User: What is the target, and where on it is the site?

Advisor: It is a DJ-1/PfpI domain-containing protein from the Cyanobacteriota/Melainabacteria group, possibly just one domain. The site is mostly helical, with a neighboring loop and strand. Every structure and outcome here is computed, and none has been measured.

User: The target sequence is: MELSGKKVLIFAGPDFEDRELFYPLYRFLEAGATVKVAGLGEKTYKGKYGLPIEVDGVCADFVKDSWDAVVVPGGWAPDKIRANNDALEIVRKTLKNGNVVASICHGGWVLASADVVKGKTVTSYENIKHDLIHAGATWVDREVVVDQGIVTSRKPSDLPAFCRETIKLLQKSKVAV

The starting binder, a 79-residue miniprotein, is: GDDDDDDEEEEKKDMREVLDELQDEDEDYDYDHVLYKIQEKIEPYLTPSQMAKILEFFAVDPEGDPDEIIEDIKKELGV

Here is the predicted structure of the unmutated complex.
Amino acid sequence: MELSGKKVLIFAGPDFEDRELFYPLYRFLEAGATVKVAGLGEKTYKGKYGLPIEVDGVCADFVKDSWDAVVVPGGWAPDKIRANNDALEIVRKTLKNGNVVASICHGGWVLASADVVKGKTVTSYENIKHDLIHAGATWVDREVVVDQGIVTSRKPSDLPAFCRETIKLLQKSKVAV
Amino acid sequence: GDDDDDDEEEEKKDMREVLDELQDEDEDYDYDHVLYKIQEKIEPYLTPSQMAKILEFFAVDPEGDPDEIIEDIKKELGV
């Protein structure tokens, strides 16, 4: 399988964008990855459209582990996720280890708060572009952007490209190092 | 064998009934209602690949008619 032996962490929180969480979840499971969902204290969250997700733990449970990719879905959940210091540390550590951080829609708020976008080209939901610019990024309007281990996309219609590019980076893993 | 074919046909019948009921509802419904019913009633019969494809229909056509999306789902599942 494309991602056999890979570990992926997906963040969840209140009012997550249902498609932006569940599409990557199923896509990475199909590819043979081990996928875990990290929450902010609750056992279950409902998405903006009502789909429930039961989390595997809180961010503190996963901050000491190593992740091949960390995924930040959009919706309103990123507003709460960006305030969680363990979530921010997971993002920073994953990039520092040479691994992948993937963010879609409002997920870019978490990258801005983690201070990991300075000098990088990214995209996002259009309405947060100035937040990313002021965090030091170059913002572009593209379906998917890959730069220095960061994969970014704008909205649900970008999800096929978002996951395709994330999988490509994961297949180039440093496992052989 | 032959028993596996009967199980698959029964699963398709169950899924078809759920999808038909969604299309026959008199109530105004949207993506949230359809997605919720798919996850609740149909997802147990599906591979992750099938579920990802269904979610793709909702992701790439956000202004689509829910009834047309249900028809796309029926075609994808062979029901």
């Amino acid at each position: 399988m494309e991602l056999s032996g890979k570990k992926v962490l997906i963040f969840a929180g209140p009012d997550f964008e249902d498609r932006e969480l569940f599409y990557p979840l199923y896509r990475f499971l199909e590819a043979g990855a081990t996928v875990k969902v990290a929450g902010l204290g609750e056992k279950t969250y409902k998405g903006k459209y009502g789909l429930p997700i039961e989390v595997d733990g809180v961010c503190a449970d996963f901050v000491k582990d190593s992740w091949d990719a960390v995924v930040v879905p959009g919706g309103w959940a990123p507003d709460k996720i960006r305030a969680n210091n363990d979530a921010l540390e997971i993002v920073r550590k994953t990039l520092k280890n040479g691994n992948v951080v993937a963010s879609i829609c409002h997920g870019g708020w978490v990258l801005a708060s983690a201070d990991v976008v300075k000098g990088k080209t990214v995209t996002s939901y259009e309405n947060i572009k100035h937040d990313l610019i002021h965090a030091g990024a170059t913002w572009v309007d593209r379906e998917v952007v890959v730069d220095q281990g960061i994969v970014t996309s704008r909205k649900p219609s970008d999800l096929p490209a978002f996951c395709r590019e994330t999988i490509k980076l994961l297949q180039k893993s440093k496992v052989a190092v | 064998g032959d028993d596996d074919d009967d199980d698959e046909e029964e699963e398709k019948k169950d899924m078809r009934e759920v999808l038909d009921e969604l299309q026959d509802e008199d109530e105004d419904y949207d993506y949230d209602h359809v997605l919720y019913k798919i996850q609740e009633k149909i997802e147990p019969y599906l591979t992750p690949s099938q579920m990802a494809k269904i979610l793709e229909f909702f992701a790439v056509d956000p202004e689509g008619d829910p009834d047309e999306i249900i028809e796309d789902i029926k075609k994808e599942l062979g029901v």

What happens with Glu43→Asp in the binder's second helix and Glu56→Val in its third?

Advisor: This candidate ranks worse than the start. One substitution shortens an acid and the other removes a charge, but neither design has a reliable placement on the target, so contacts cannot explain the difference.

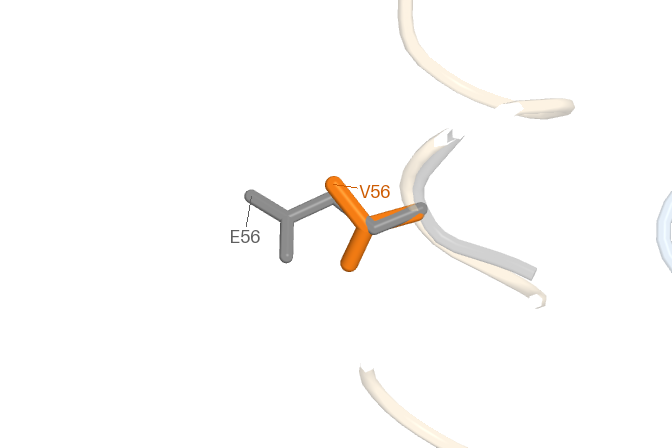
Glu56→Val, with no target residue near enough to draw; close-ups show old side chains in gray, new ones in orange and target residues in blue. Dashes in these pictures mark polar contacts in a single prediction; the text goes by what most predictions agree on, which may be fewer bonds.

User: What about Tyr36→Lys in the second helix, with Ala52→Leu, Glu56→Met and Ala59→Pro in the third?

Advisor: Predicted binding is reduced, and the placement remains uncertain. Proline can disrupt a helix, though it cannot be singled out here.

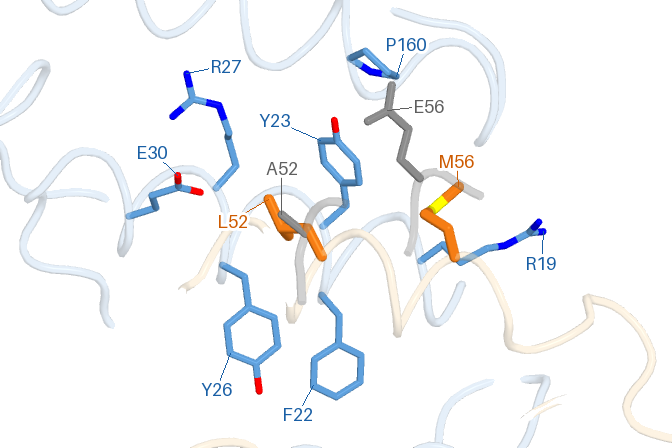
Ala52→Leu and Glu56→Met, with target residues including Tyr23, Tyr26 and Arg27.

User: And Leu55→Arg and Glu56→Phe, plus Pro62→Ala in the following loop?

Advisor: By the model, this candidate is less likely to bind. Charged and hydrophobic character trade places in the third helix, with no trustworthy interface to interpret.

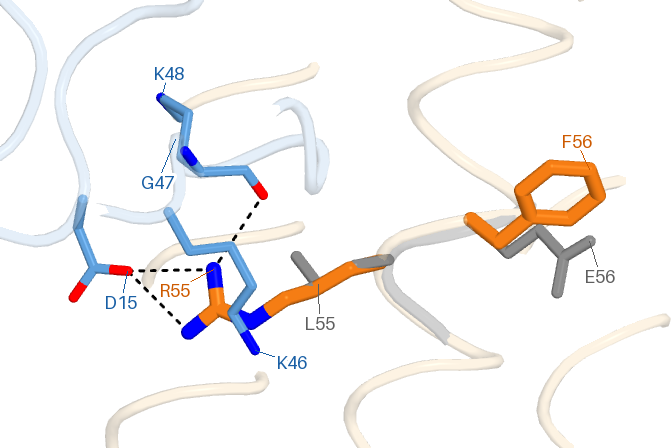
Glu56→Phe and Leu55→Arg, with target Asp15, Lys46, Gly47 and Lys48.

User: How do Glu43→Asn, Ser49→Leu, Met51→Thr and Ala59→Gly fare?

Advisor: They rank worse, so the start remains the current lead. Glycine and threonine may destabilize the third helix, but the model again settles on no clear arrangement.

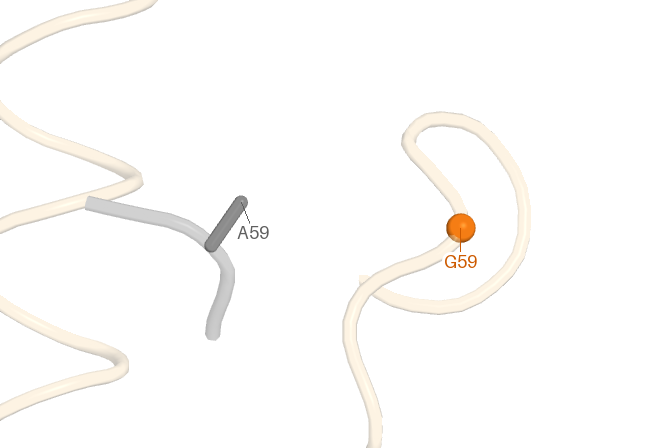
Ala59→Gly, with no target residue close enough to show.

User: What does Gln39→Trp do in the second helix?

Advisor: Predicted binding is greatly improved, and this becomes the current lead. The binder now has a defined position, with Trp39 against target Leu51 and Pro52. Its broad ring probably gives that hydrophobic patch an anchor that polar glutamine could not.

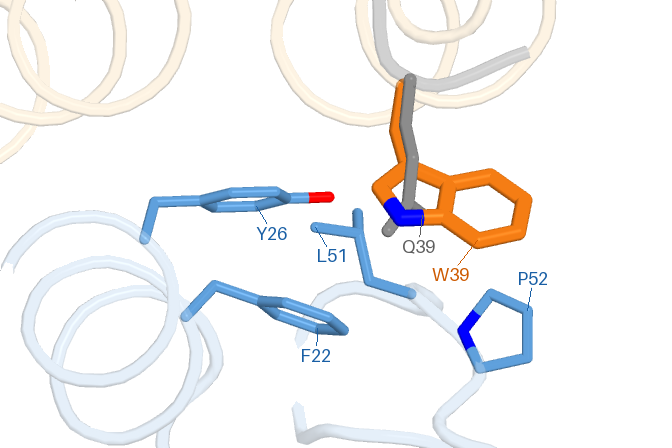
Gln39→Trp, with target Phe22, Tyr26, Leu51 and Pro52.

User: What comes of Tyr31→Ser, Asp32→Asn and Leu35→Ala in that helix, with Pro62→Val?

Advisor: The candidate ranks far worse, and its placement becomes uncertain. In the current lead, binder Asp32 rests on target Tyr49 and Leu35 on target Leu51, while Tyr31 and Pro62 only graze target Arg19. Trimming the leucine may remove useful hydrophobic surface, but any of the substitutions could contribute.

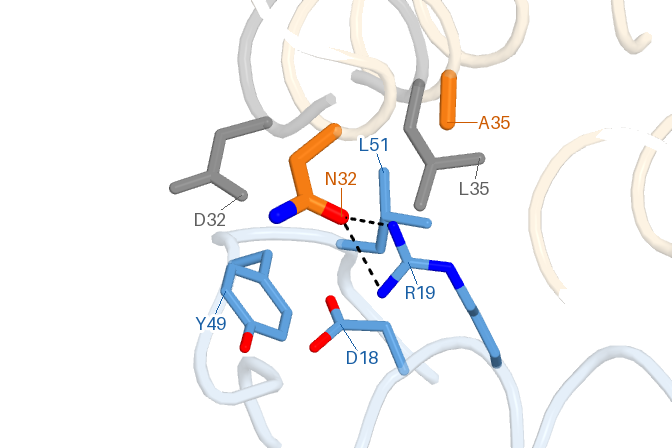
Asp32→Asn and Leu35→Ala, with target Asp18, Arg19, Tyr49 and Leu51.

User: How about Asp26→Ala in the first helix and Pro48→Ile in the third?

Advisor: Predicted affinity is higher, and both are carried forward. Binder Pro48 meets target Leu29 and Glu30; isoleucine also reaches Tyr26, and binder Ala52 now touches target Arg27. Binder Leu35 loses target Leu51, and Glu43 loses its hydrogen bond to target Tyr26. Binder position 26 makes no lasting contact either way, so the larger hydrophobic group at 48 is the likelier cause.

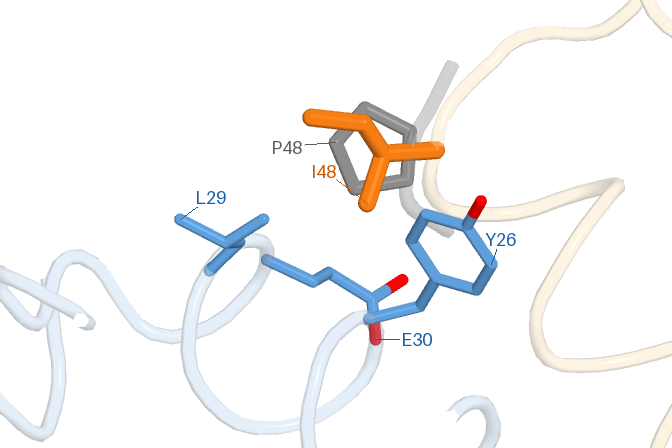
Pro48→Ile, with target Tyr26, Leu29 and Glu30.

User: And Ile48→Leu together with Ala52→Ile?

Advisor: Predicted binding is essentially unchanged, so the current lead stays. Binder Ile52 adds target Tyr23, Tyr26 and Glu30 to alanine's Arg27 contact. However, Leu48 gives up target Glu30, and binder Val60 leaves target Pro160. The gains and losses may cancel.

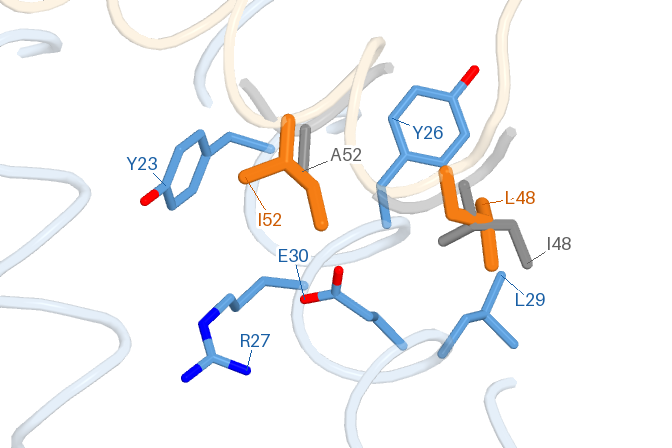
Ala52→Ile and Ile48→Leu, with target Tyr23, Tyr26, Arg27, Leu29 and Glu30.

User: What does Tyr36→Ala do alone?

Advisor: It ranks about the same and is not kept. The tyrosine lies against target Gly50, whereas alanine just brushes target Tyr49 and Leu51, and binder Leu35 regains target Leu51. The ring appears dispensable.

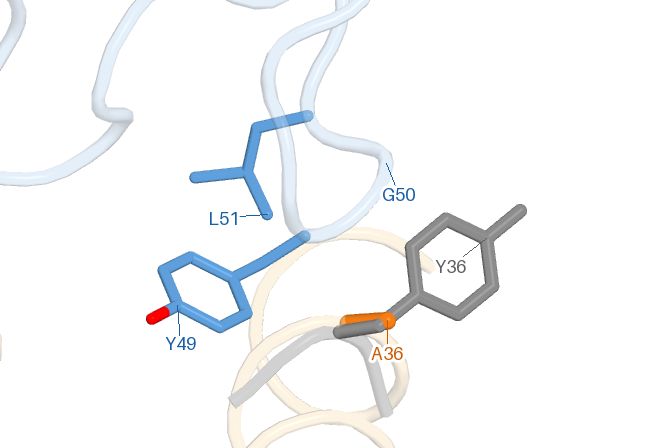
Tyr36→Ala, with target Tyr49, Gly50 and Leu51.

User: What about Asp32→Glu, Ala52→Val and Leu55→Ile?

Advisor: This candidate is more likely to bind, by the model, and becomes the current lead. Binder Glu32 keeps aspartate's contact with target Tyr49. Val52 extends from target Arg27 to Tyr23 and Tyr26, while Ile55 adds target Arg19 to leucine's Phe22, Tyr23 and Tyr26. Binder Trp39 gains target Phe22, although Leu35 loses target Tyr49 and Ile48 loses target Leu29. Compact, branched side chains plausibly fit this aromatic face well, but no substitution here is isolated.

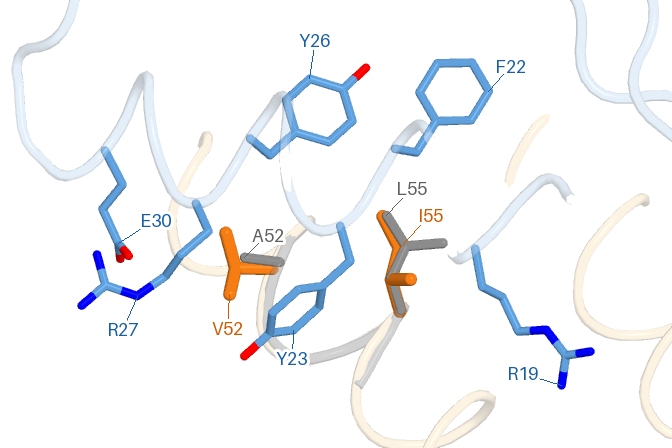
Leu55→Ile and Ala52→Val, with target residues including Phe22, Tyr23, Tyr26 and Arg27.

User: How does the binder do with Asp30→Glu, Tyr36→Ala, Trp39→Met and Met51→Lys?

Advisor: Predicted binding is improved, and all four are kept. Binder Met39 holds target Leu51 but lacks tryptophan's reach to Phe22 and Tyr26. Ala36 preserves the contacts with target Gly50 and Leu51, and Lys51, like methionine, lies against target Tyr26, presumably through its hydrocarbon stem. Binder loop position 30 stays clear of the target.

Elsewhere, binder His33 gains target Tyr49 and Ile48 recovers target Leu29. Smaller side chains may let the helices settle differently, though the contacts do not clearly explain the gain.

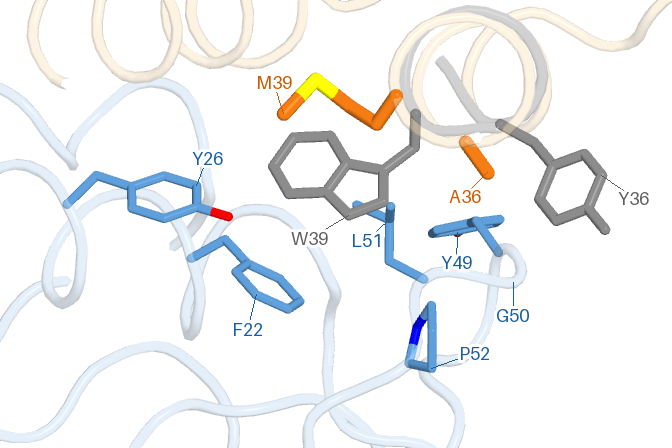
Tyr36→Ala and Trp39→Met, with target residues including Phe22, Tyr26, Gly50 and Leu51.

User: What happens with His33→Asn in the second helix?

Advisor: There is no real change in predicted affinity, and histidine stays. Its ring rests on target Tyr49, which asparagine only skims, so that contact probably contributes little.

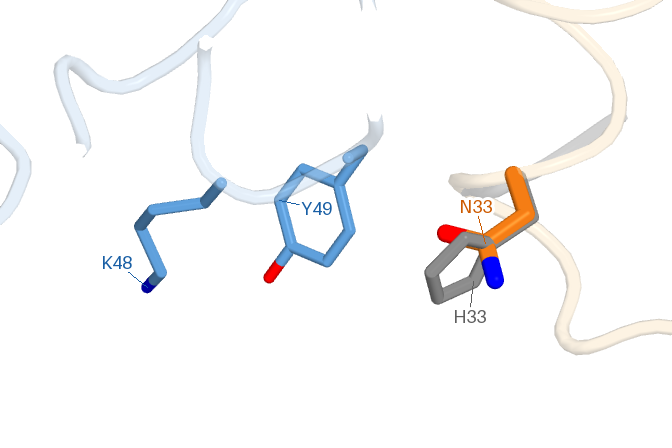
His33→Asn, with target Lys48 and Tyr49.

User: And Glu11→Asn in the first helix?

Advisor: The candidate ranks about level with the current lead, which stands. Neither side chain consistently touches the target, so this charge seems unimportant to the interface.

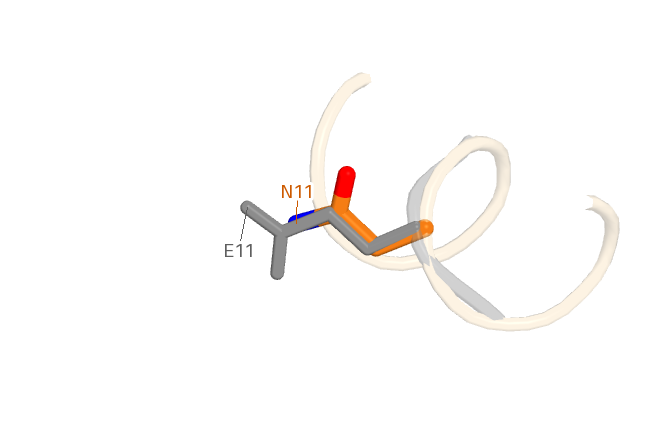
Glu11→Asn, with no target residue within drawing range.

User: What about Tyr31→Gln, Leu35→Tyr, Phe58→Gln and Ala59→Tyr?

Advisor: Predicted affinity is lower, and none is kept. Binder Tyr35 adds target Arg19 and Phe22 to leucine's Leu51 contact. Gln31 loses a faint touch on target Arg19, and Gln58 loses the backbone hydrogen bond to it. Binder Tyr59 hydrogen-bonds to the backbone of target Pro156, but alanine's backbone-to-backbone bond with target Ser157 disappears.

Binder Ile55 also leaves target Phe22 and Tyr26, while Met39 gains target Tyr26 and Ala36 trades target Gly50 for Tyr49. The new rings may push the third helix out of its close fit.

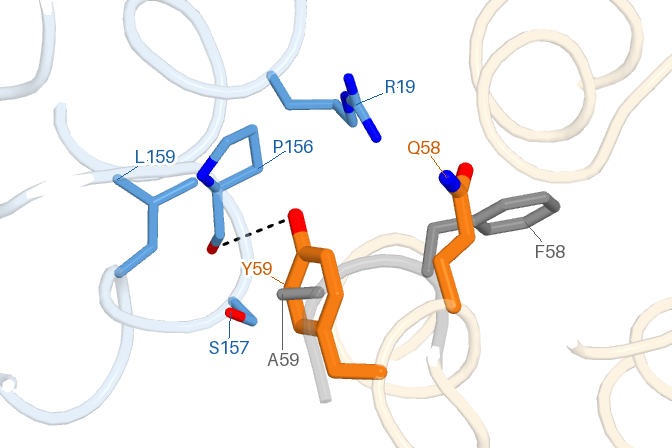
Ala59→Tyr and Phe58→Gln, with target Arg19, Pro156, Ser157 and Leu159.

User: How do Glu32→Asn, Glu43→Gln, Lys51→Ala and Phe58→Leu turn out?

Advisor: By the model, this candidate is much less likely to bind, so it is dropped. That is despite new hydrogen bonds from binder Asn32 to target Arg19 and Tyr49, and from Gln43 to target Tyr26. Ala51 still touches that tyrosine, and Leu58 keeps the backbone bond to target Arg19.

However, binder Leu35 and Ala36 both lose target Leu51, with Ala36 picking up target Tyr49, and Glu56 loses its hydrogen bond to target Tyr23. Exposed polar bonds compete with water and may be poor compensation for lost hydrophobic packing.

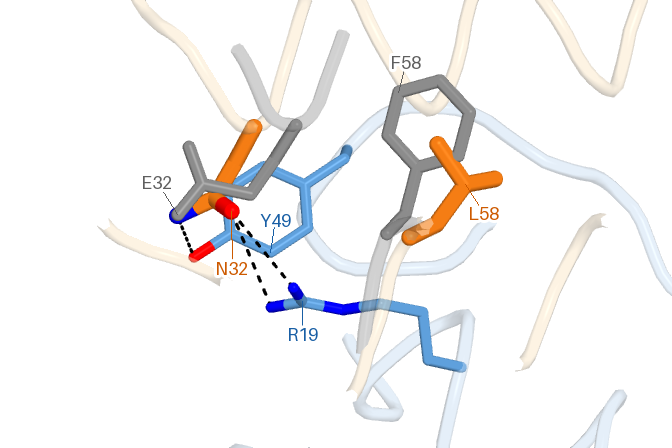
Glu32→Asn and Phe58→Leu, with target Arg19 and Tyr49.

User: And Glu8→Ile and Val18→Ala in the first helix, with Tyr31→Pro and Pro44→Lys in the second?

Advisor: The candidate ranks better and becomes the current lead. None of the new side chains keeps in touch with the target, and Tyr31's slight contact with target Arg19 goes. Binder Asp61 gains a salt bridge to that arginine, while Val60 loses target Pro160. The benefit may be indirect, since proline generally suits a helix's start better than its later turns.

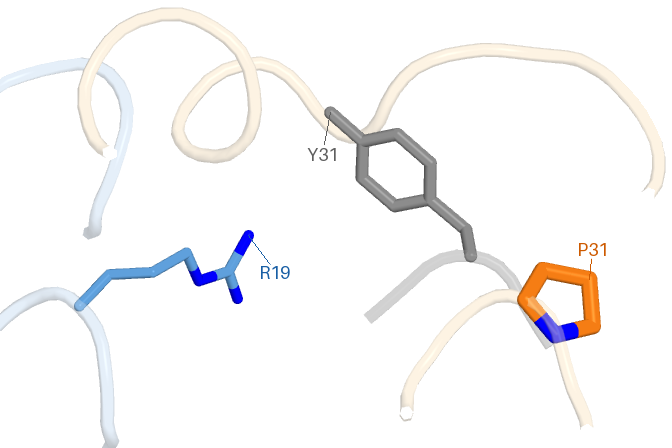
Tyr31→Pro, with target Arg19.

User: Which design is best overall?

Advisor: That last candidate, which ranks far better than the start and has a confidently predicted interface. Its sequence is: GDDDDDDIEEEKKDMREALDELQDEAEDYEPEHVLAKIMEKIEKYLTISQKVKIIEFFAVDPEGDPDEIIEDIKKELGV

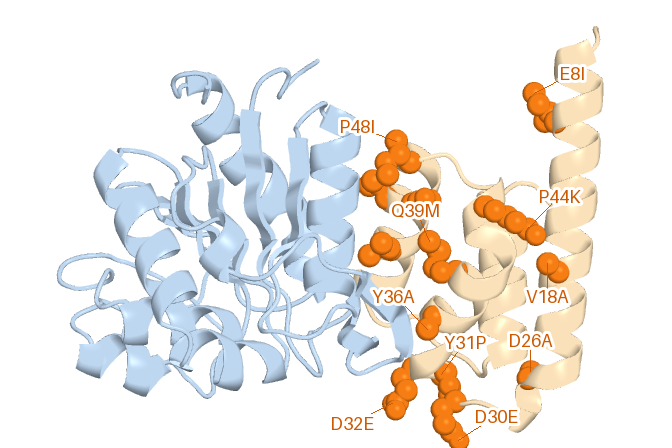
The final complex, with the target pale blue, the binder pale orange and side chains that differ from the start as orange spheres.

User: So what does this target want from a binder?

Advisor: The predictions favor two helices presenting hydrophobic side chains. On one, binder Leu35, Ala36 and Met39 cover target Leu51, with Glu32 and His33 beside Tyr49. Position 39 has the clearest evidence: tryptophan alone greatly improves predicted binding over glutamine, and methionine serves in a later combination. Position 36 can be small, and 33 tolerates asparagine.

On the other helix, branched Ile48, Val52 and Ile55 and the stem of Lys51 gather around target Tyr26. Polar contacts border this patch: binder Ser49 with target Glu30, Glu56 with target Tyr23, and Asp61 with target Arg19. The backbones of binder Phe58 and Ala59 bond to target Arg19 and Ser157, respectively.

The predictions argue against trading packing on target Leu51 for extra hydrogen bonds. Asparagine at binder position 32, or replacing Leu35, Glu56, Phe58 or Ala59, appears only in candidates that rank worse, although always alongside other substitutions, so those cautions are tentative.